Designing a helical minibinder against an archaeal B3/B4 domain protein

Target sequence: MEVTIKDDCRNSELIVGHLVIEGIENAKNRNNRIEKLVSVLEKEIKENSANFLNNERINAYERFINSSKSAIASTACGPKILVELILKSGHLPKISRAVDCMNIVSIRSGLTFSMWNKDLIKGNIVYKMSNGKEKYWPFMGEEVELLKDEVAAFDDEKVLCLVRYRDSKYAPTTIETKNLVVHVQGVAGIKREAIENALDEIERLLVENVKGKVVEKKIIMI

Starting binder sequence: MKKKKVKNVDEVYEVIEEIIKAYKEELKNGSNKEAYEEASKYISEQYDLQEMIDLVIEEMEEGDEDQEKLRFLLEVLMDVDELLSYAK

Modelled complex:
């Protein structure tokens, strides 16, 4: 599939890592490898949360989020929220094996990710500014109209995610999902190498823990 | 006066809908951050935020409810909590 970034997003300095894996075997439960990785991560966060909350990548996302207007209320980036969830609740929530892999890499890299059911994506993916009339279906609640000039990923028909926030409900990953598209999204202040390393890490974790075959892997920039 | 009591996760969800409604109203008059700060302040005057956080965490530990739903409820409450700590 083609993935492009429109010129209207130039000031966001997006760098997108794109990965497609087909034929996965997702599951509700973690395997032993994922449980060990989560346990170690939880301990590291509890013992030294500052290393996970105060870094250049988190700061870059917060500047991006604070400089943008959105129909959706939120002020924190994904990896920061995940660390704070662990500090507050004691645990990284069990979502599914594939999503848990993504959340581990998000926390360790300090980068935001999207994960979509490829079978629910129509055509190609475009990062562009919203026009103020698109529908966005948040995970909780009813569809809302986007404001104008929100940085979002679109397929041919719908909004896949808001870069400042999270994936829409139009293409969710579930236990039944067989084919994944995974994006890691860098914004201004995030280096290409960080995106490349995170993409390599998520590829490795998914292949090791939910199987499947990598069919696409690339970096997208203007 | 005394803050309203929230008994379960479904009622936490209703409070989050109130936050969203308040946010949308305030967004007409300001930036995202200002709108969310005002909505969060409005809700915190009526509800005990920590009680709602504790309810969601308890339900996550019991394991019977949809963990994705519980995660998102906790994320919104924590986002509100962080905002209120800066907006004071």
């Amino acid at each position: 599939m083609e993935v492009t970034i429109k010129d209207d997003c130039r000031n966001s300095e997006l760098i997108v890592g794109h990965l497609v894996i087909e034929g996965i075997e997702n599951a509700k439960n973690r395997n032993n490898r994922i449980e060990k990785l989560v346990s170690v991560l939880e301990k590291e966060i509890k013992e030294n949360s500052a290393n996970f909350l105060n870094n250049e990548r988190i700061n870059a996302y917060e500047r991006f989020i604070n400089s943008s207007k959105s129909a959706i209320a939120s002020t924190a980036c994904g990896p920061k929220i995940l660390v704070e969830l662990i500090l507050k609740s004691g645990h990284l929530p069990k979502i599914s094996r594939a999503v848990d892999c993504m959340n581990i890499v998000s926390i360790r890299s300090g980068l935001t990710f999207s994960m979509w059911n490829k079978d629910l994506i129509k055509g190609n993916i475009v990062y562009k500014m919203s026009n103020g009339k698109e529908k966005y279906w948040p995970f909780m609640g009813e569809e809302v109209e986007l404001l104008k000039d929100e940085v979002a990923a679109f397929d041919d028909e719908k909004v896949l995610c808001l870069v400042r926030y999270r994936d829409s409900k139009y293409a969710p990953t579930t236990i039944e999902t067989k084919n994944l598209v995974v994006h890691v999204q860098g914004v201004a202040g995030i280096k290409r190498e960080a995106i490349e390393n995170a993409l390599d890490e998520i590829e490795r974790l998914l292949v090791e823990n939910v199987k499947g075959k990598v069919v696409e892997k690339k970096i997208i920039m203007i | 006066m005394k803050k309203k009591k929230v008994k379960n996760v479904d009622e936490v969800y209703e409070v989050i809908e109130e936050i969203i409604k308040a946010y949308k109203e305030e967004l007409k008059n300001g930036s995202n951050k200002e709108a969310y700060e005002e909505a969060s302040k409005y809700i915190s005057e009526q509800y005990d935020l920590q009680e709602m956080i504790d309810l969601v965490i308890e339900e996550m530990e019991e394991g019977d409810e949809d963990q994705e739903k519980l995660r998102f409820l906790l994320e919104v409450l924590m986002d509100v909590d962080e905002l209120l700590s800066y907006a004071k």

The target is a B3/B4 tRNA-binding domain-containing protein from the DPANN group. Its site includes a loop from Lys69 to Ala76, a helix bearing Ile81, Leu85 and Lys88, and loops presenting Phe139, Met140 and Arg166. The 88-residue binder starts with helices 1 and 2 against the first loop, helix 3 near target Lys88, and helix 4 running across the site. Every structure and binding outcome here comes from computation, not experiment. Each trial alters the best design so far, called the reference.

Trial 1. In simulations of the complex, the Met78Ile variant binds far more favorably than the starting design. On binder helix 4, Ile78 keeps methionine's packing against target Glu84, Leu85 and Lys88 and adds Ile81. A compact, branched side chain probably fits this helical surface better. Binder Asp79 also gains a hydrogen bond to the backbone of target Ala76, while some contacts lapse, including binder Glu82's salt bridge to target Lys80. This variant becomes the reference.

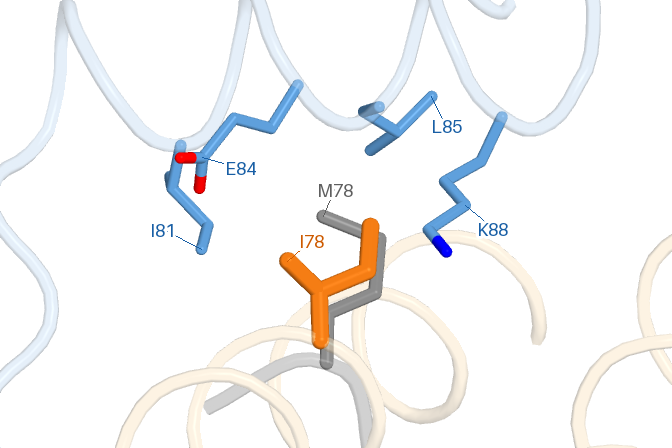
Met78Ile beside target Ile81, Glu84, Leu85 and Lys88, with the old side chain gray, the new one orange and target residues blue. Throughout, dashed lines are the polar contacts of just the one model drawn; the text follows the consensus of the predictions, so the two can differ.

Trial 2. In the Tyr23His/Gln50Leu variant, the predicted interaction is greatly weakened. Binder Tyr23, on helix 1, hydrogen-bonds to the backbone of target Ser70 and Ile72 and packs against Ile72 and Ala73. The shorter histidine keeps only Ala73. On helix 3, Leu50 loses glutamine's faint contact with target Lys88. Losing tyrosine's reach seems the likelier cause, though the substitutions are not separated. Both are dropped.

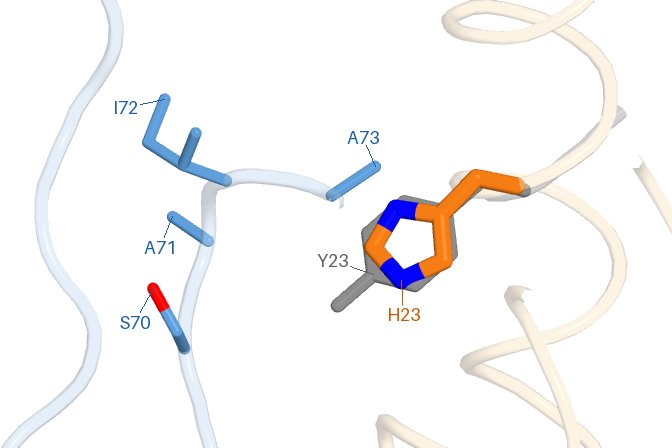
Tyr23His beside target Ser70, Ala71, Ile72 and Ala73.

Trial 3. Modeled next is binder Lys69Ala, which appears to impair binding severely. This helix 4 lysine only grazes target Phe139, and the alanine packs against Met140 instead. Binder Ile57 loses contact with target Lys88, but other contacts form, so the contacts do not explain so large a drop. Lysine stays.

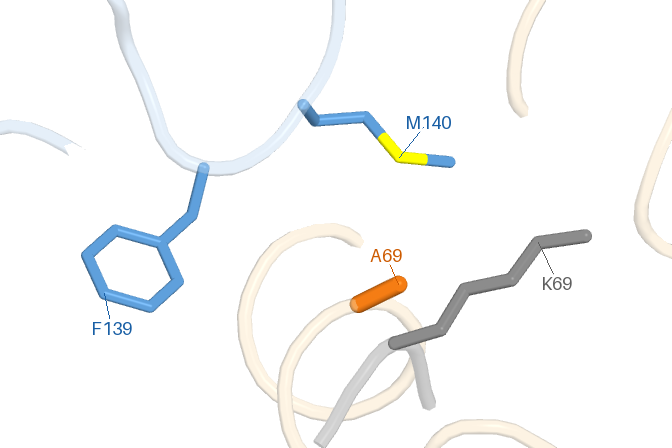
Binder Lys69Ala beside target Phe139 and Met140.

Trial 4. Predicted affinity following Tyr23Trp/Glu75Arg falls sharply, and no reliable bound arrangement emerges. In the reference, binder Glu75 on helix 4 packs against target Ile81 and Leu85 and forms a salt bridge with Arg166. Arginine would put like charges together, while tryptophan lacks the hydroxyl that Tyr23 offers the target loop. Either could be responsible, and neither is kept.

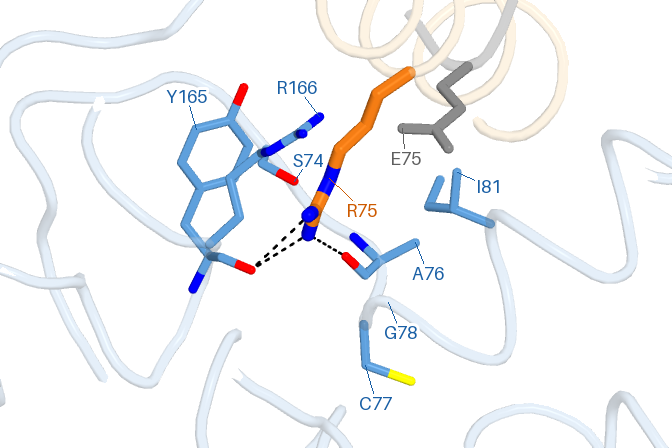
Glu75Arg among target residues including Ser74, Ile81, Tyr165 and Arg166.

Trial 5. The simulated Ile57Val/Phe72Leu variant binds far less favorably than the reference, and its placement is uncertain. Binder Ile57, on helix 3, had packed against target Lys88 and Ser89, and Phe72, on helix 4, against Phe139 and Met140. Both replacements are hydrophobic but smaller, suggesting that size or shape matters at one or both positions. The reference stands.

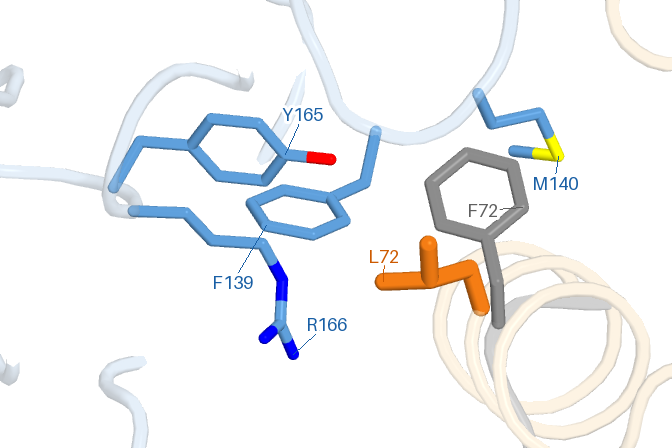
Phe72Leu beside target Phe139, Met140, Tyr165 and Arg166.

Trial 6. With Tyr23Met/Glu82Gly, the computed interaction is much weaker. Like histidine, Met23 keeps only target Ala73 and loses the backbone hydrogen bonds. Gly82 gives up contact with target Glu84 and may loosen binder helix 4, where Ile78 loses target Ile81 and Asp79 loses Ala76. Removing the like-charge pairing with Glu84 evidently does not compensate. The pair is discarded.

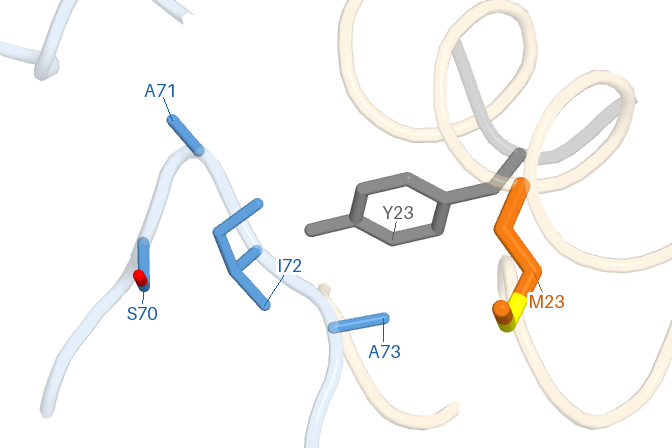
Tyr23Met beside target Ser70, Ala71, Ile72 and Ala73.

Trial 7. The model with Leu27Ile/Val76Thr appears to bind better. On binder helix 1, Leu27 only brushes target Lys69, Ser70 and Leu147, whereas Ile27 packs against Lys69, a contact binder Asn32 now loses. The hydrocarbon stem of lysine is a reasonable partner for isoleucine. Binder position 76 makes no lasting target contact before or after, though an indirect contribution remains possible. Both substitutions enter the reference.

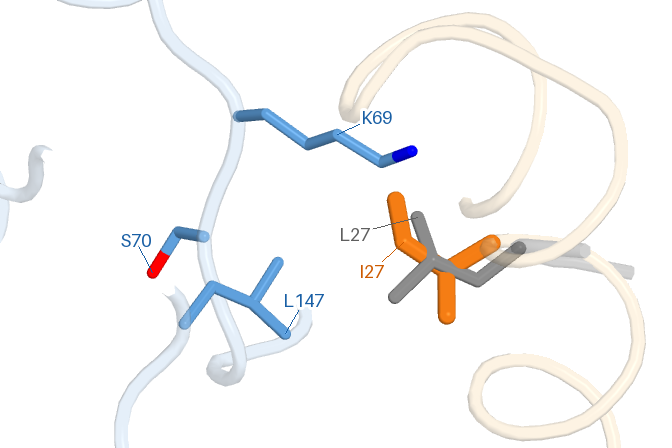
Leu27Ile beside target Lys69, Ser70 and Leu147.

Trial 8. After Gly30Asn/Glu75Met, expected affinity decreases steeply. Binder loop position 30 hardly reaches target Lys69 with either residue. Met75 still packs against target Ile81 and Leu85 and touches Arg166, but cannot form the salt bridge. Binder Glu68, Phe72 and Ile78 also lose packing. Hydrophobic bulk seems a poor replacement for the charge pair, and the reference is unchanged.

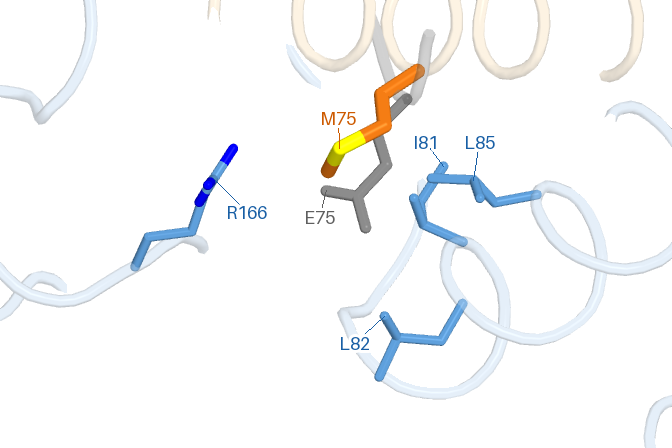
Glu75Met beside target Ile81, Leu82, Leu85 and Arg166.

Trial 9. In simulation, Asn32Leu/Ile78Gly binds much less favorably, with no dependable docked structure. Binder Asn32, on helix 2, had lightly touched the target's Ser68 to Thr75 loop and Arg164, largely polar surroundings that may not suit leucine. Glycine removes the side chain that packed against target Ile81, Glu84, Leu85 and Lys88, and tends to destabilize helices. Their separate costs are unknown, and neither is retained.

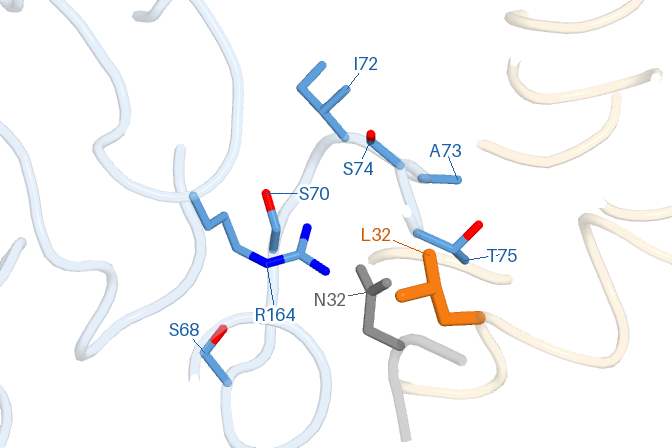
Asn32Leu beside target residues including Ser68, Ser70, Ser74, Thr75 and Arg164.

Trial 10. In the Glu68Tyr variant, the modeled interaction is greatly weakened. Binder Glu68, on helix 4, packs against target Ile95 and Phe139, but tyrosine keeps only Ile95. Along the same helix, Phe72 loses target Phe139, Ile78 loses Ile81 and Asp79 loses its packing with Thr75. Despite its hydrophobic neighbors, the ring may be too bulky to let the helix seat properly. Glutamate remains.

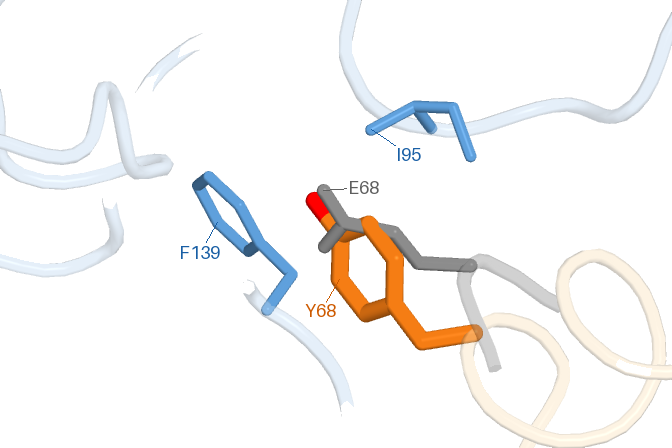
Glu68Tyr beside target Ile95 and Phe139.

Trial 11. Modeling Glu61Ala/Glu75Asp suggests badly impaired binding and gives no trustworthy complex. Binder Glu61, on helix 3, had only skimmed target Ser89. Asp75 keeps the negative charge but is a carbon shorter, so it may fail to reach target Arg166 while covering Ile81 and Leu85. Glu61Ala could also contribute. Both are set aside.

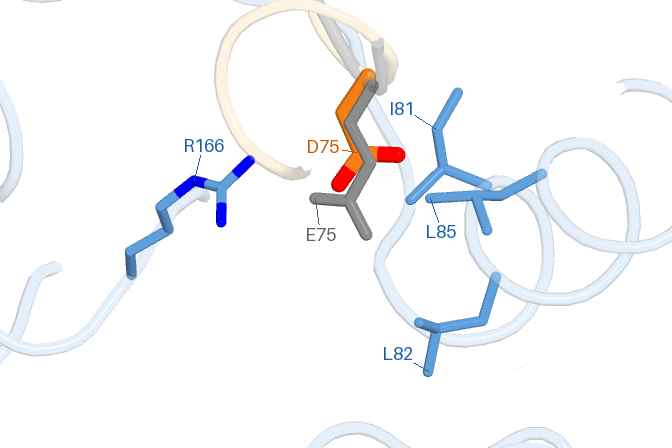
Glu75Asp, laid onto the reference's pose, beside target Ile81, Leu82, Leu85 and Arg166.

Trial 12. Predicted affinity following Ile20Asn/Asp79Glu increases. On binder helix 4, Glu79 keeps aspartate's packing and backbone hydrogen bonds with target Thr75 and Ala76. It trades a side-chain hydrogen bond to Thr75 for one to Ser74, against which it also packs. The extra length plausibly fits the loop better. On helix 1, Asn20 just reaches target Ala73, where isoleucine had no stable contact, while binder Leu74 loses target Leu85. The gain belongs to the pair, which is carried forward.

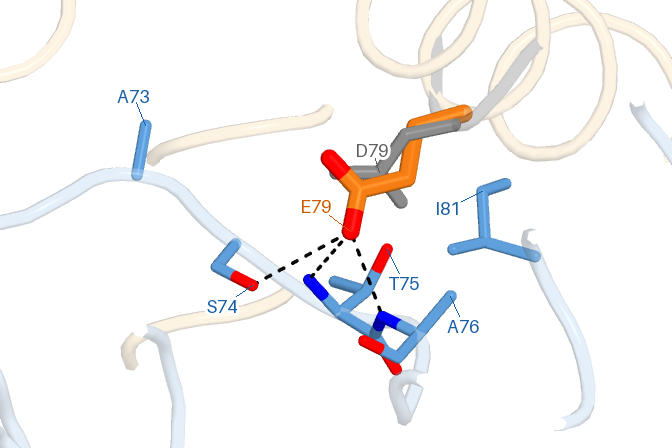
Asp79Glu beside target Ala73, Ser74, Thr75, Ala76 and Ile81.

Trial 13. In simulations, Tyr13Thr/Lys33Gln binds about as favorably as the reference. Thr13, on binder helix 1, still packs against target Met140 but loses the hydrogen bond to Gly141's backbone. Gln33, on helix 2, leaves target Thr75 and grazes Asn66. Binder Leu83 picks up packing with Thr75, while Glu79 loses that packing and its bond to Ser74. These contacts seem dispensable or replaceable, and the reference is kept.

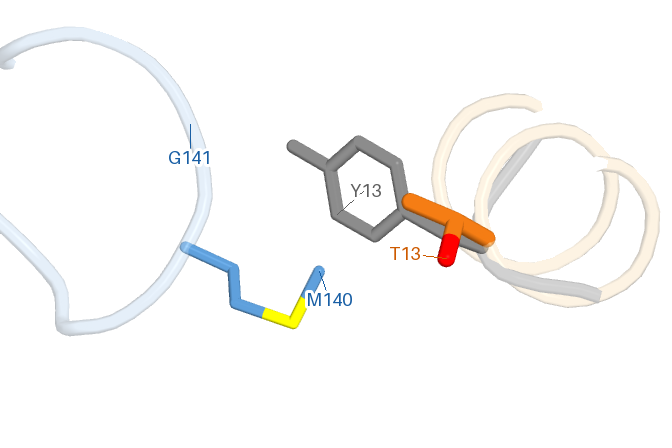
Tyr13Thr beside target Met140 and Gly141.

Trial 14. With Gly30Asn/Glu82Ile, the computed interaction is roughly preserved. In the reference, binder Glu82 again forms a salt bridge with target Lys80 but lies near the like-charged Glu84. Isoleucine packs against both, removing attraction and repulsion together, which may balance out. The backbone of binder Asn30 hydrogen-bonds to target Lys69, and other contacts shift both ways. Its tolerance here points toward Glu75Met as the problem in trial 8. Neither substitution is adopted.

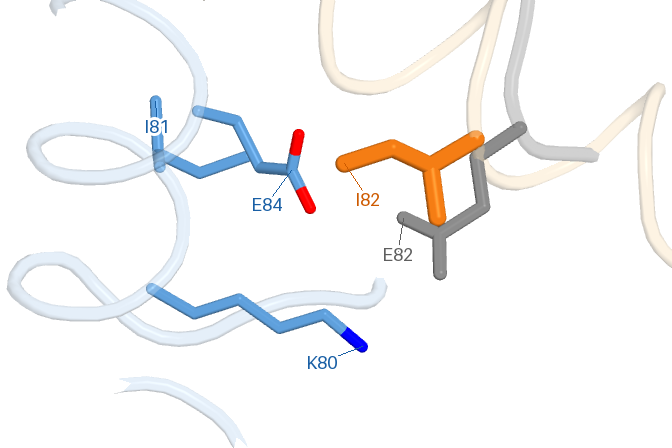
Glu82Ile beside target Lys80, Ile81 and Glu84.

Trial 15. Modeled here is Glu75Arg/Leu83His, which appears to weaken binding greatly. Binder Arg75 packs against target Ile81 and Arg166 but loses Leu85, and the salt bridge gives way to adjacent positive charges. Binder Tyr13 and Tyr23 also lose hydrogen bonds to the backbone of target Gly141 and Ile72, respectively. His83, on helix 4, touches target Thr75 as faintly as leucine does, so charge reversal is the likelier cause. The reference stands.

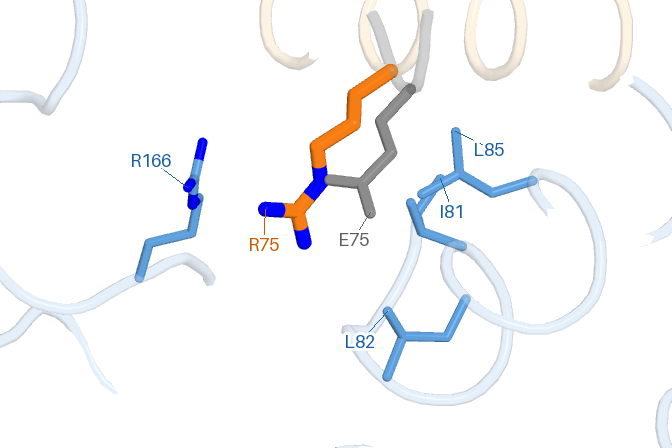
Glu75Arg beside target Ile81, Leu82, Leu85 and Arg166.

The best design is that of trial 12, carrying Ile20Asn/Leu27Ile/Val76Thr/Met78Ile/Asp79Glu. It is predicted to bind far better than the starting design, with a confidently modeled interface.

Final binder sequence: MKKKKVKNVDEVYEVIEEINKAYKEEIKNGSNKEAYEEASKYISEQYDLQEMIDLVIEEMEEGDEDQEKLRFLLETLIEVDELLSYAK

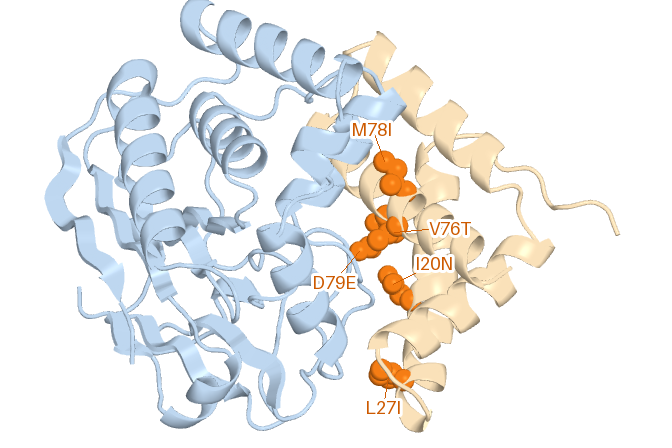
The final complex, with the target pale blue, the binder pale orange and side chains that differ from the start as orange spheres.

The predictions favor an interface carried mainly by binder helix 4. It presents a branched hydrophobe, Ile78, to the target helix around Ile81 and Leu85, and a full-length acid, Glu75, to target Arg166. Binder Glu79 supplies hydrogen bonds to the target's Ser74 to Ala76 stretch, and aromatic Phe72 covers target Phe139 and Met140. Elsewhere on the binder, Tyr23 engages the target backbone at Ser70 and Ile72, Ile27 packs against target Lys69, and Ile57 against Lys88 and Ser89.

The predictions disfavor tyrosine at binder position 68 and alanine at 69, each tested alone. Paired substitutions also argue, less directly, against shortening, neutralizing or reversing Glu75, replacing Tyr23, shrinking Ile57 and Phe72 together, or placing glycine at 78 or 82. Binder positions 13, 30 and 33 look more forgiving, as does 82 when given isoleucine.